Q: The target is a GP-PDE domain-containing protein from Actinomycetota, possibly just one domain: MSGAFDALQVPERIASRRLVEAAHRGGKQVHVWTVNDPAAMRRLLDLGVDGIVSDRPDLLNEVVLGS

The starting nanobody, numbered sequentially: QVQLQESGGGLVQAGGSLRLSCAASGGTSRINTMAWFRQAPGKAREFAAGIRVYTGVTDYEDSVKGRFTISRDNAKNTMYLQMNSLKPEDTAVYYCAASRMYRLRLGRNPSDYDYWGKGTQVTVSS

Predicted structure:
Amino acid sequence: MSGAFDALQVPERIASRRLVEAAHRGGKQVHVWTVNDPAAMRRLLDLGVDGIVSDRPDLLNEVVLGS
Amino acid sequence: QVQLQESGGGLVQAGGSLRLSCAASGGTSRINTMAWFRQAPGKAREFAAGIRVYTGVTDYEDSVKGRFTISRDNAKNTMYLQMNSLKPEDTAVYYCAASRMYRLRLGRNPSDYDYWGKGTQVTVSS
């Protein structure tokens, strides 16, 4: 099942649990950009965001694998 | 600006093999995912195979699974598609695509990809 047509493009500081839950209830994905700090990456993944754009995809992939 | 260039397409008889290459240049350190899509005459462009650049995790469309193998040479910034046991229905223009975005599920839609090559023709004769 793909819901890729509608996605909210949000900066890191606006992304919150409430925003993600509301977007998902509305059938939308949440994409966050640009996230370069590993702690922020971990927090956003824990919130359930669907996509992250980073200048450091190497660090992001380490966070994904090492969590 | 990321640029993608495919090569390796051609004419081959059914049961044969081809290897496609996609050379990436220009700001490639930020690419998270690369993929091959294909478009047969009169049909929509469809996902064939994808790979996460930093982990090597792969994904395949069911009709090519077991016959196609996607891989990447990190030193050359080049992605490959080894196509074995080719069938006439594999005839298509094959496109290389790349995305900056990490997605929890590897993207299979053309809209999930930011950069595209011009395509290379693969023709499989019976």
């Amino acid at each position: 099942m793909s819901g890729a047509f509608d996605a909210l493009q949000v900066p890191e500081r606006i992304a919150s649990r409430r925003l993600v839950e509301a977007a998902h209830r509305g059938g939308k994905q949440v994409h966050v950009w640009t996230v370069n700090d590993p702690a922020a990456m971990r927090r956003l993944l824990d919130l359930g965001v669907d996509g992250i754009v980073s200048d450091r995809p190497d660090l992001l992939n380490e966070v994904v694998l090492g969590s | 600006q990321v640029q993608l260039q495919e090569s390796g397409g051609g004419l081959v008889q059914a049961g044969g093999s081809l290897r496609l290459s996609c050379a990436a240049s220009g700001g490639t350190s930020r690419i998270n995912t690369m993929a091959w899509f294909r478009q047969a005459p009169g049909k929509a462009r469809e996902f064939a195979a994808g790979i996460r650049v930093y982990t090597g995790v792969t994904d395949y469309e069911d009709s090519v699974k077991g016959r196609f193998t996607i891989s990447r040479d990190n030193a050359k910034n080049t992605m490959y598609l080894q196509m074995n046991s080719l069938k006439p229905e594999d005839t298509a223009v094959y496109y290389c695509a790349a995305s900056r975005m990490y997605r929890l599920r590897l993207g299979r839609n053309p809209s999930d990809y930011d950069y595209w090559g011009k395509g290379t023709q693969v023709t499989v004769s019976s």

A: All structures and binding outcomes here are computed; none is measured.

Q: What does R30K+M101L do to the binder?

A: In CDR1, R30 forms a salt bridge with target D55, while M101 in CDR3 rests on the target's strand residues H31, G51 and V53. The mutant is expected to be a weaker binder, so the starting design remains the parent. Both replacements keep those contacts. Binder R103 gains a hydrogen bond to target Q29, but binder L104 loses its backbone bond to target D50, perhaps because CDR3 shifts.

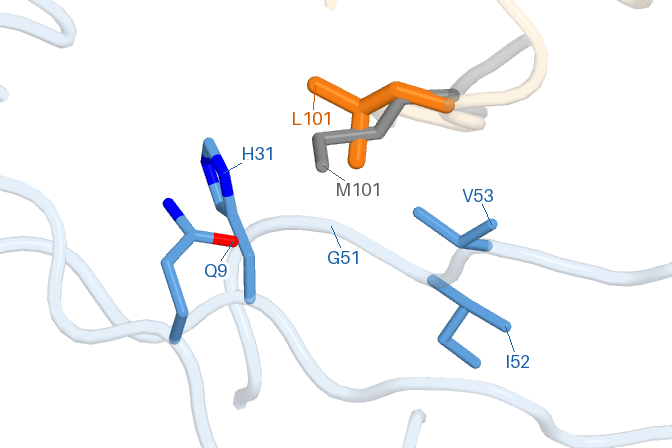
Binder M101L near target H31, G51 and V53, with the old side chain gray, the new one orange and target residues blue. Each close-up shows one of several predicted models, with close polar atoms joined by dashes; some don't hold up in repeat predictions, and the text doesn't count them.

Q: What about R30H+Y54L?

A: R30 pairs with target D55, and Y54 in CDR2 lies against target P57, D58 and N61. The calculation strongly disfavors this mutant and finds no reliable pose. Removing a positive charge and an aromatic ring together may undo two anchors, though their shares cannot be separated.

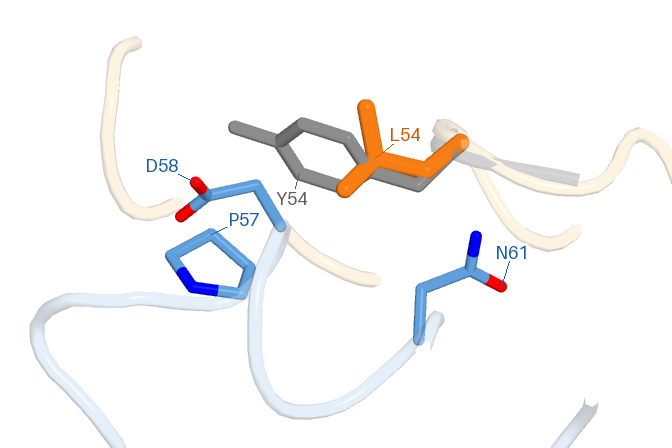
Binder Y54L with target P57, D58 and N61.

Q: How does N32D+R52K fare?

A: N32 in CDR1 only grazes target P57 and N61, and R52 in CDR2 has no lasting contact. This mutant is expected to be a stronger binder and becomes the parent. D32 hydrogen-bonds to target N61, K52 stays clear of the target, and binder L104 loses its backbone bond to target D50. A carboxylate is a good partner for an asparagine amide, but either mutation could be responsible.

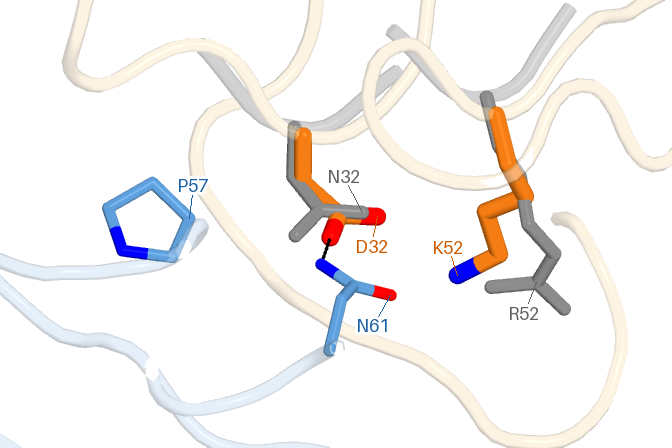
Binder N32D+R52K with target P57 and N61.

Q: And T55S, in CDR2?

A: T55 leans on target N61. The calculation favors the mutant, which takes over as parent. Serine, a methyl group smaller, only brushes N61, and binder D32 loses its hydrogen bond to that residue. Thinner contacts do not explain a gain, though a smaller side chain may let the loop settle more easily.

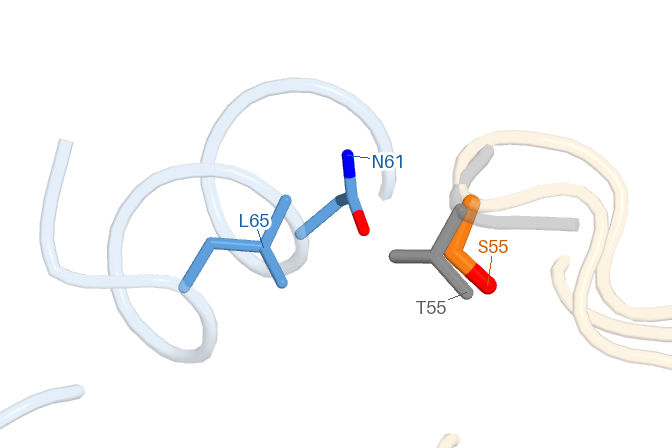
Binder T55S with target N61 and L65.

Q: What happens with Y54F+S55R?

A: Y54 covers target P57, D58 and N61, and S55 just reaches N61. The mutant is expected to be a weaker binder. F54 retains the tyrosine's partners, R55 lies against target N61 and L65, and binder D32 regains its bond to N61. Extra contact is therefore no guarantee: the missing hydroxyl or the bulky new cation may cost more than it brings.

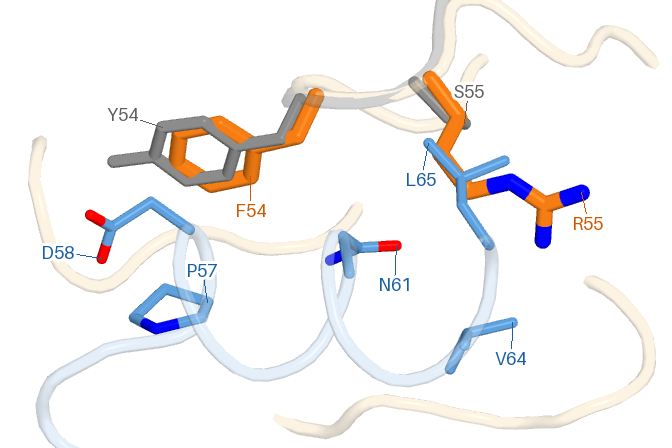
Binder Y54F+S55R with target P57, D58, N61, V64 and L65.

Q: What comes of S29K+Y54K?

A: S29 in CDR1 skims target P57, while Y54 sits on target P57, D58 and N61. This pair is heavily disfavored by the calculation. Both lysines reach the same residues as their predecessors. A flexible, charged chain at 54 probably replaces a flat ring poorly, even beside an aspartate, although K29 may contribute.

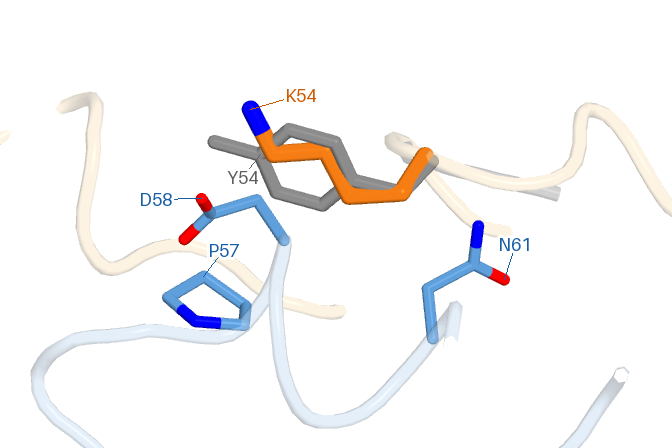
Binder Y54K with target P57, D58 and N61.

Q: What does S29Y do by itself?

A: The serine has only a glancing contact with target P57. With tyrosine, the nanobody is expected to be a weaker binder. The ring brushes target D55 and P57 without settling on either, so it seems to add bulk where there is little to grip.

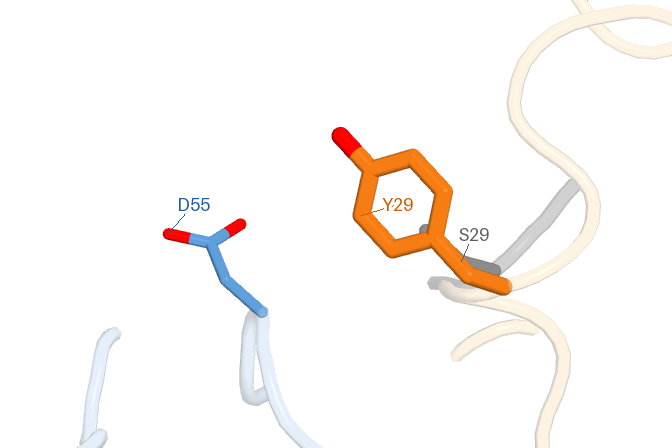
Binder S29Y with target D55.

Q: How about R30T+Y54K?

A: R30 supplies a salt bridge to target D55, and Y54 packs against the start of the target helix at P57, D58 and N61. The calculation disfavors the mutant by a wide margin, and no dependable pose emerges. Threonine cannot make that salt bridge and lysine has no ring, so both sites plausibly suffer.

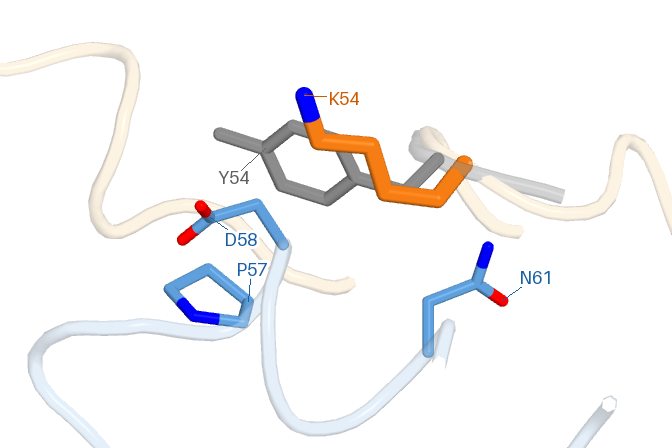
Binder Y54K with target P57, D58 and N61.

Q: What is the effect of D32N+L106P?

A: D32 lightly touches target P57, and L106 in CDR3 makes no consistent contact. The mutant is expected to be a much weaker binder, and its placement on the target is uncertain. Proline restricts the backbone and could distort CDR3, while asparagine removes the charge at 32. Either might be the cause.

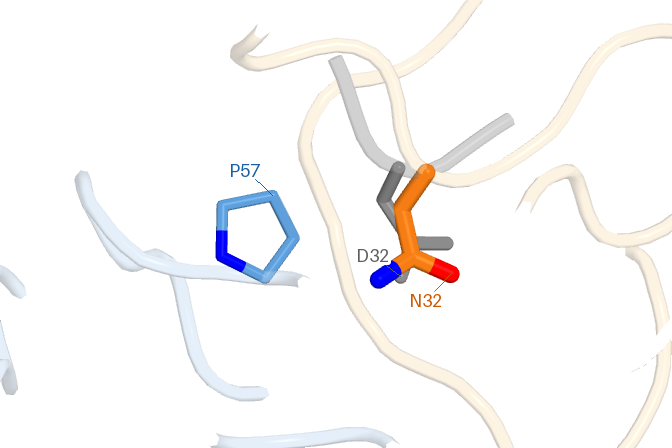
Binder D32N with target P57.

Q: And D32S alone?

A: The aspartate's contact is that same light touch on target P57. Serine is strongly disfavored by the calculation. It grazes P57 just as aspartate does, so the contacts leave the drop unexplained. The carboxylate may instead help organize the binder's own loops.

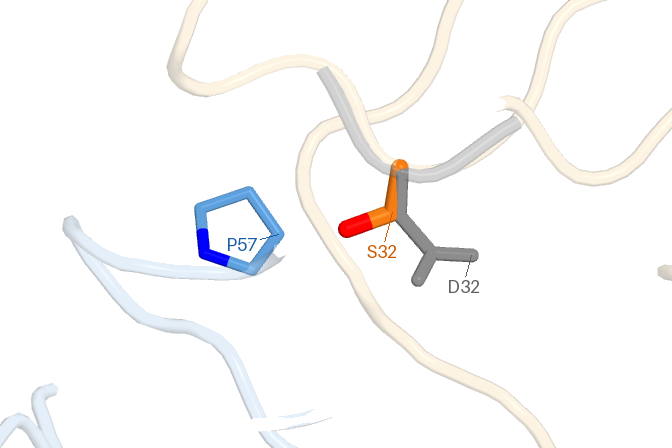
Binder D32S with target P57.

Q: What about the neighboring I31R?

A: I31 in CDR1 is only marginally in contact with target P57. The mutant is expected to be a far weaker binder, with no trustworthy pose. Since isoleucine offers the target so little, its hydrophobic side chain may be supporting CDR1 from within, a job arginine would do badly.

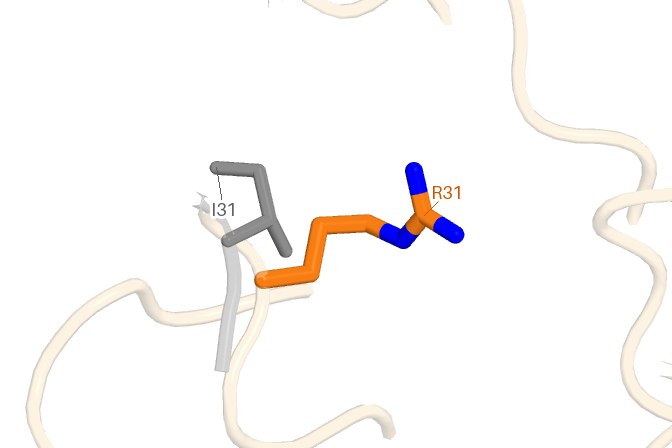
Binder I31R, with no target residue near enough to be drawn.

Q: How does Y54F+Y102H turn out?

A: Y54 rests on target P57, D58 and N61. Y102 in CDR3 nestles among target L45, I52, L60 and V64, and makes a backbone-to-backbone hydrogen bond with I52. The calculation disfavors the mutant. F54 keeps its partners and H102 keeps the backbone bond, but histidine packs only against L60. A smaller, more polar ring probably fills this hydrophobic patch less well, though the hydroxyl lost at 54 may also matter.

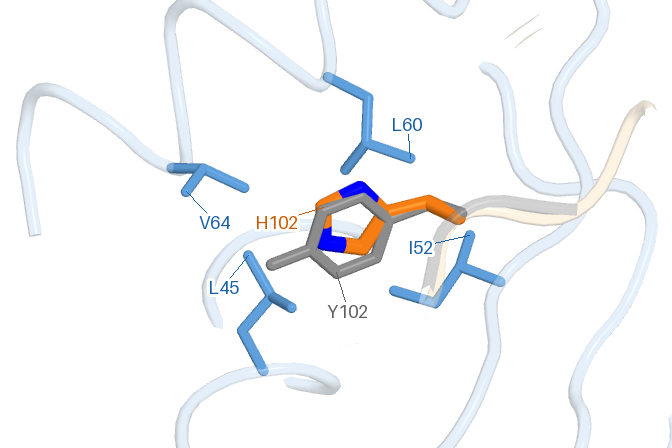
Binder Y102H with target L45, I52, L60 and V64.

Q: What does Y102M do?

A: It replaces the ring that spans target L45, I52, L60 and V64. The result is expected to be a much weaker binder. Methionine preserves the backbone bond and contacts I52, L60 and V64, but misses L45. Hydrophobicity alone appears insufficient, and the patch probably needs a broad, rigid side chain.

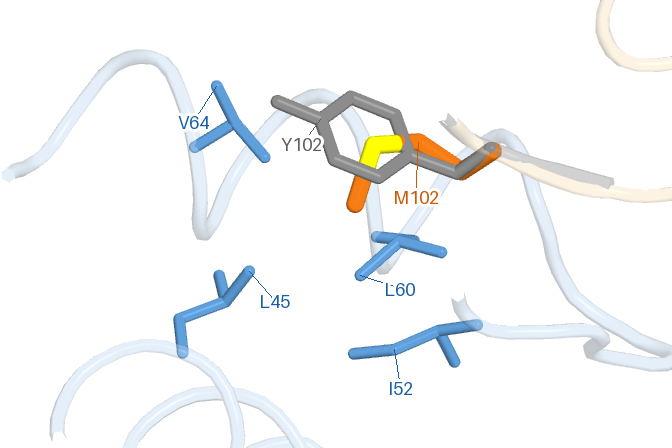
Binder Y102M with target L45, I52, L60 and V64.

Q: And Y54R?

A: The tyrosine lies across target P57, D58 and N61. Arginine is sharply disfavored by the calculation. It keeps P57 and N61 but loses D58, despite their opposite charges, and binder R100 comes away from target V53. This single mutation shows that position 54 matters, probably because tyrosine's shape suits the helix surface better than a long cation does.

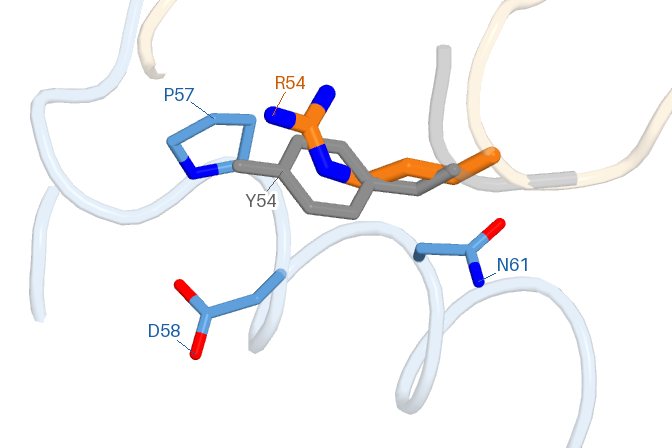
Binder Y54R with target P57, D58 and N61.

Q: What happens with Y54Q+R103K?

A: Y54 has those three partners on the target helix, and R103 in CDR3 brushes target H31 and D50. The mutant is expected to be a weaker binder. Q54 keeps all three, while K103 loosely touches target Q29, H31, D50 and G51. Glutamine may reach the same surface without a ring's snug fit, but its effect is not isolated.

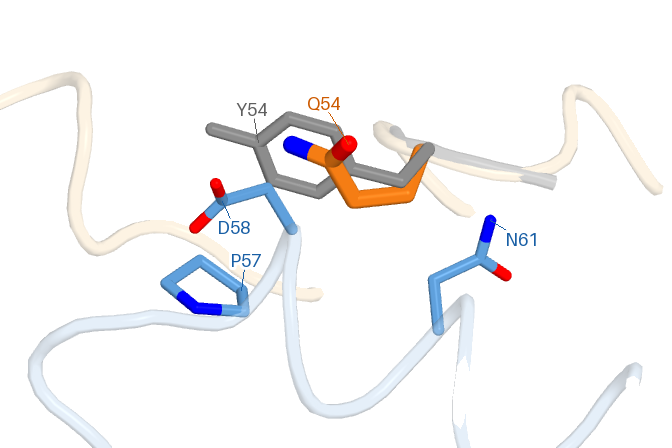
Binder Y54Q with target P57, D58 and N61.

Q: How does I31L+Y102E fare?

A: I31 grazes target P57, and Y102 fills the patch formed by target L45, I52, L60 and V64. The calculation strongly disfavors this combination and cannot place it with confidence. Burying a carboxylate among hydrophobic side chains is costly, making E102 the likelier cause, though L31 may also disturb CDR1.

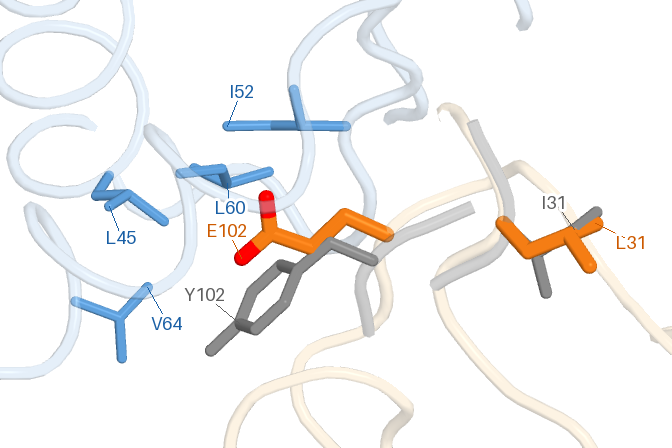
Binder I31L+Y102E laid onto the parent's pose, with target L45, I52, L60 and V64.

Q: What about M101V+L104K, both in CDR3?

A: M101 sits on target H31, G51 and V53, and L104 makes slight contact with target D50. This mutant is expected to be a stronger binder and becomes the parent. V101 keeps all three partners, while K104 has no persistent target contact. Valine favors an extended backbone, which may suit pairing with the target strand, and lysine may be more comfortable in solvent than leucine. Neither can be credited alone.

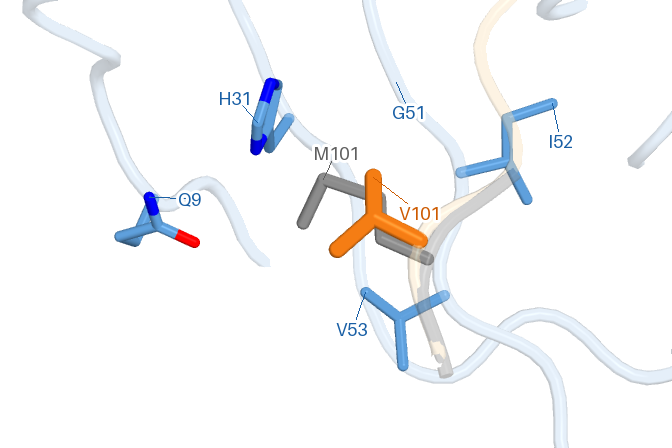
Binder M101V with target H31, G51 and V53.

Q: What does R30M+R100V do?

A: In this parent, R30 rests against target D55. R100 in CDR3 packs on target V53, hydrogen-bonds to the backbone of target S54 and forms a salt bridge with D55. The mutant is heavily disfavored by the calculation. M30 only skims target V53, S54, D55 and P57, V100 just reaches target I52 and V53, and binder Y102 stops packing on I52. Neutral side chains presumably leave the acidic loop without a partner.

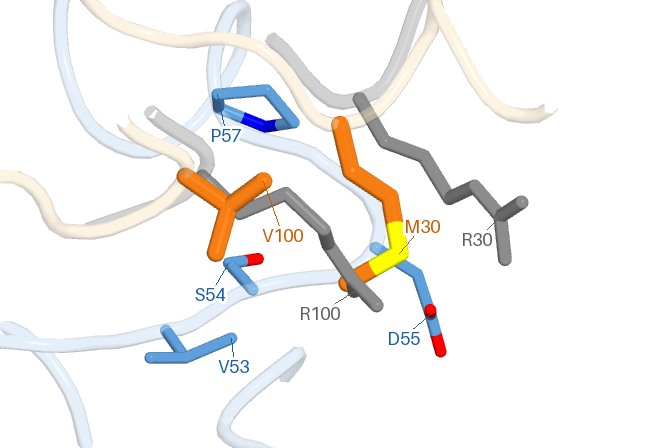
Binder R30M+R100V with target V53, S54, D55 and P57.

Q: And I31T+R100K?

A: I31 touches target P57 lightly, while R100 engages target V53, S54 and D55. The mutant is expected to be a weaker binder. T31 still grazes P57 and K100 still packs on V53, but the hydrogen bond and salt bridge disappear. Lysine keeps the charge yet lacks arginine's forked set of donors, a plausible cause alongside the more polar residue at 31.

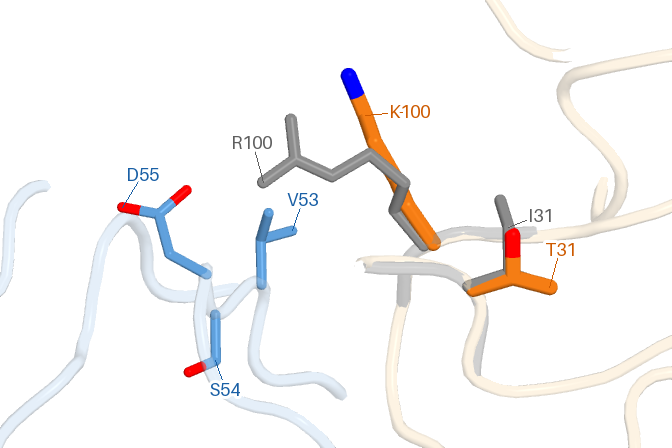
Binder I31T+R100K with target V53, S54 and D55.

Q: Which design comes out best overall?

A: The one carrying N32D+R52K+T55S+M101V+L104K. It has a confidently predicted interface and is expected to be a much stronger binder than the starting nanobody.

Its sequence is: QVQLQESGGGLVQAGGSLRLSCAASGGTSRIDTMAWFRQAPGKAREFAAGIKVYSGVTDYEDSVKGRFTISRDNAKNTMYLQMNSLKPEDTAVYYCAASRVYRKRLGRNPSDYDYWGKGTQVTVSS

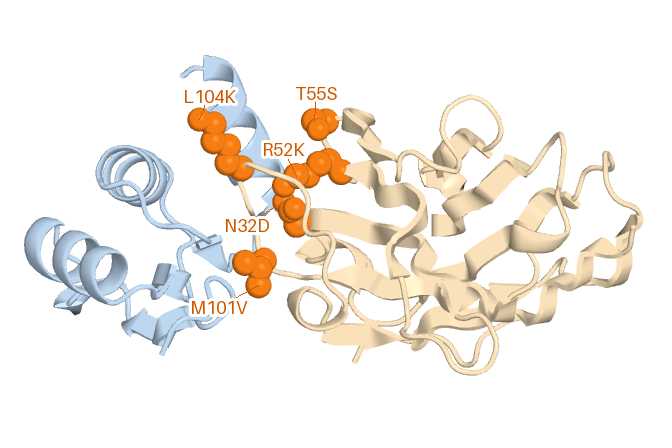
The whole final complex, with the target pale blue, the binder pale orange and the side chains that differ from the start as orange spheres.

Q: What does this target want from a binder?

A: The predictions favor a CDR3 that runs along the target strand. Binder Y102 pairs its backbone with target I52 and sets a large aromatic ring among target L45, I52, L60 and V64. Beside it, a compact hydrophobic residue such as V101 suits target H31, G51 and V53. Arginine at binder 100 links target V53, S54 and D55, with binder R30 also against D55. In CDR2, tyrosine at 54 is preferred on target P57, D58 and N61.

Around these anchors, the calculation favors a small serine at binder 55, aspartate at 32 and isoleucine at 31, although all three make little contact. It argues against trading either tyrosine for a flexible or charged side chain, stripping the arginines from around target D55, or adding bulk at binder 29 or 55 merely to touch more of the target.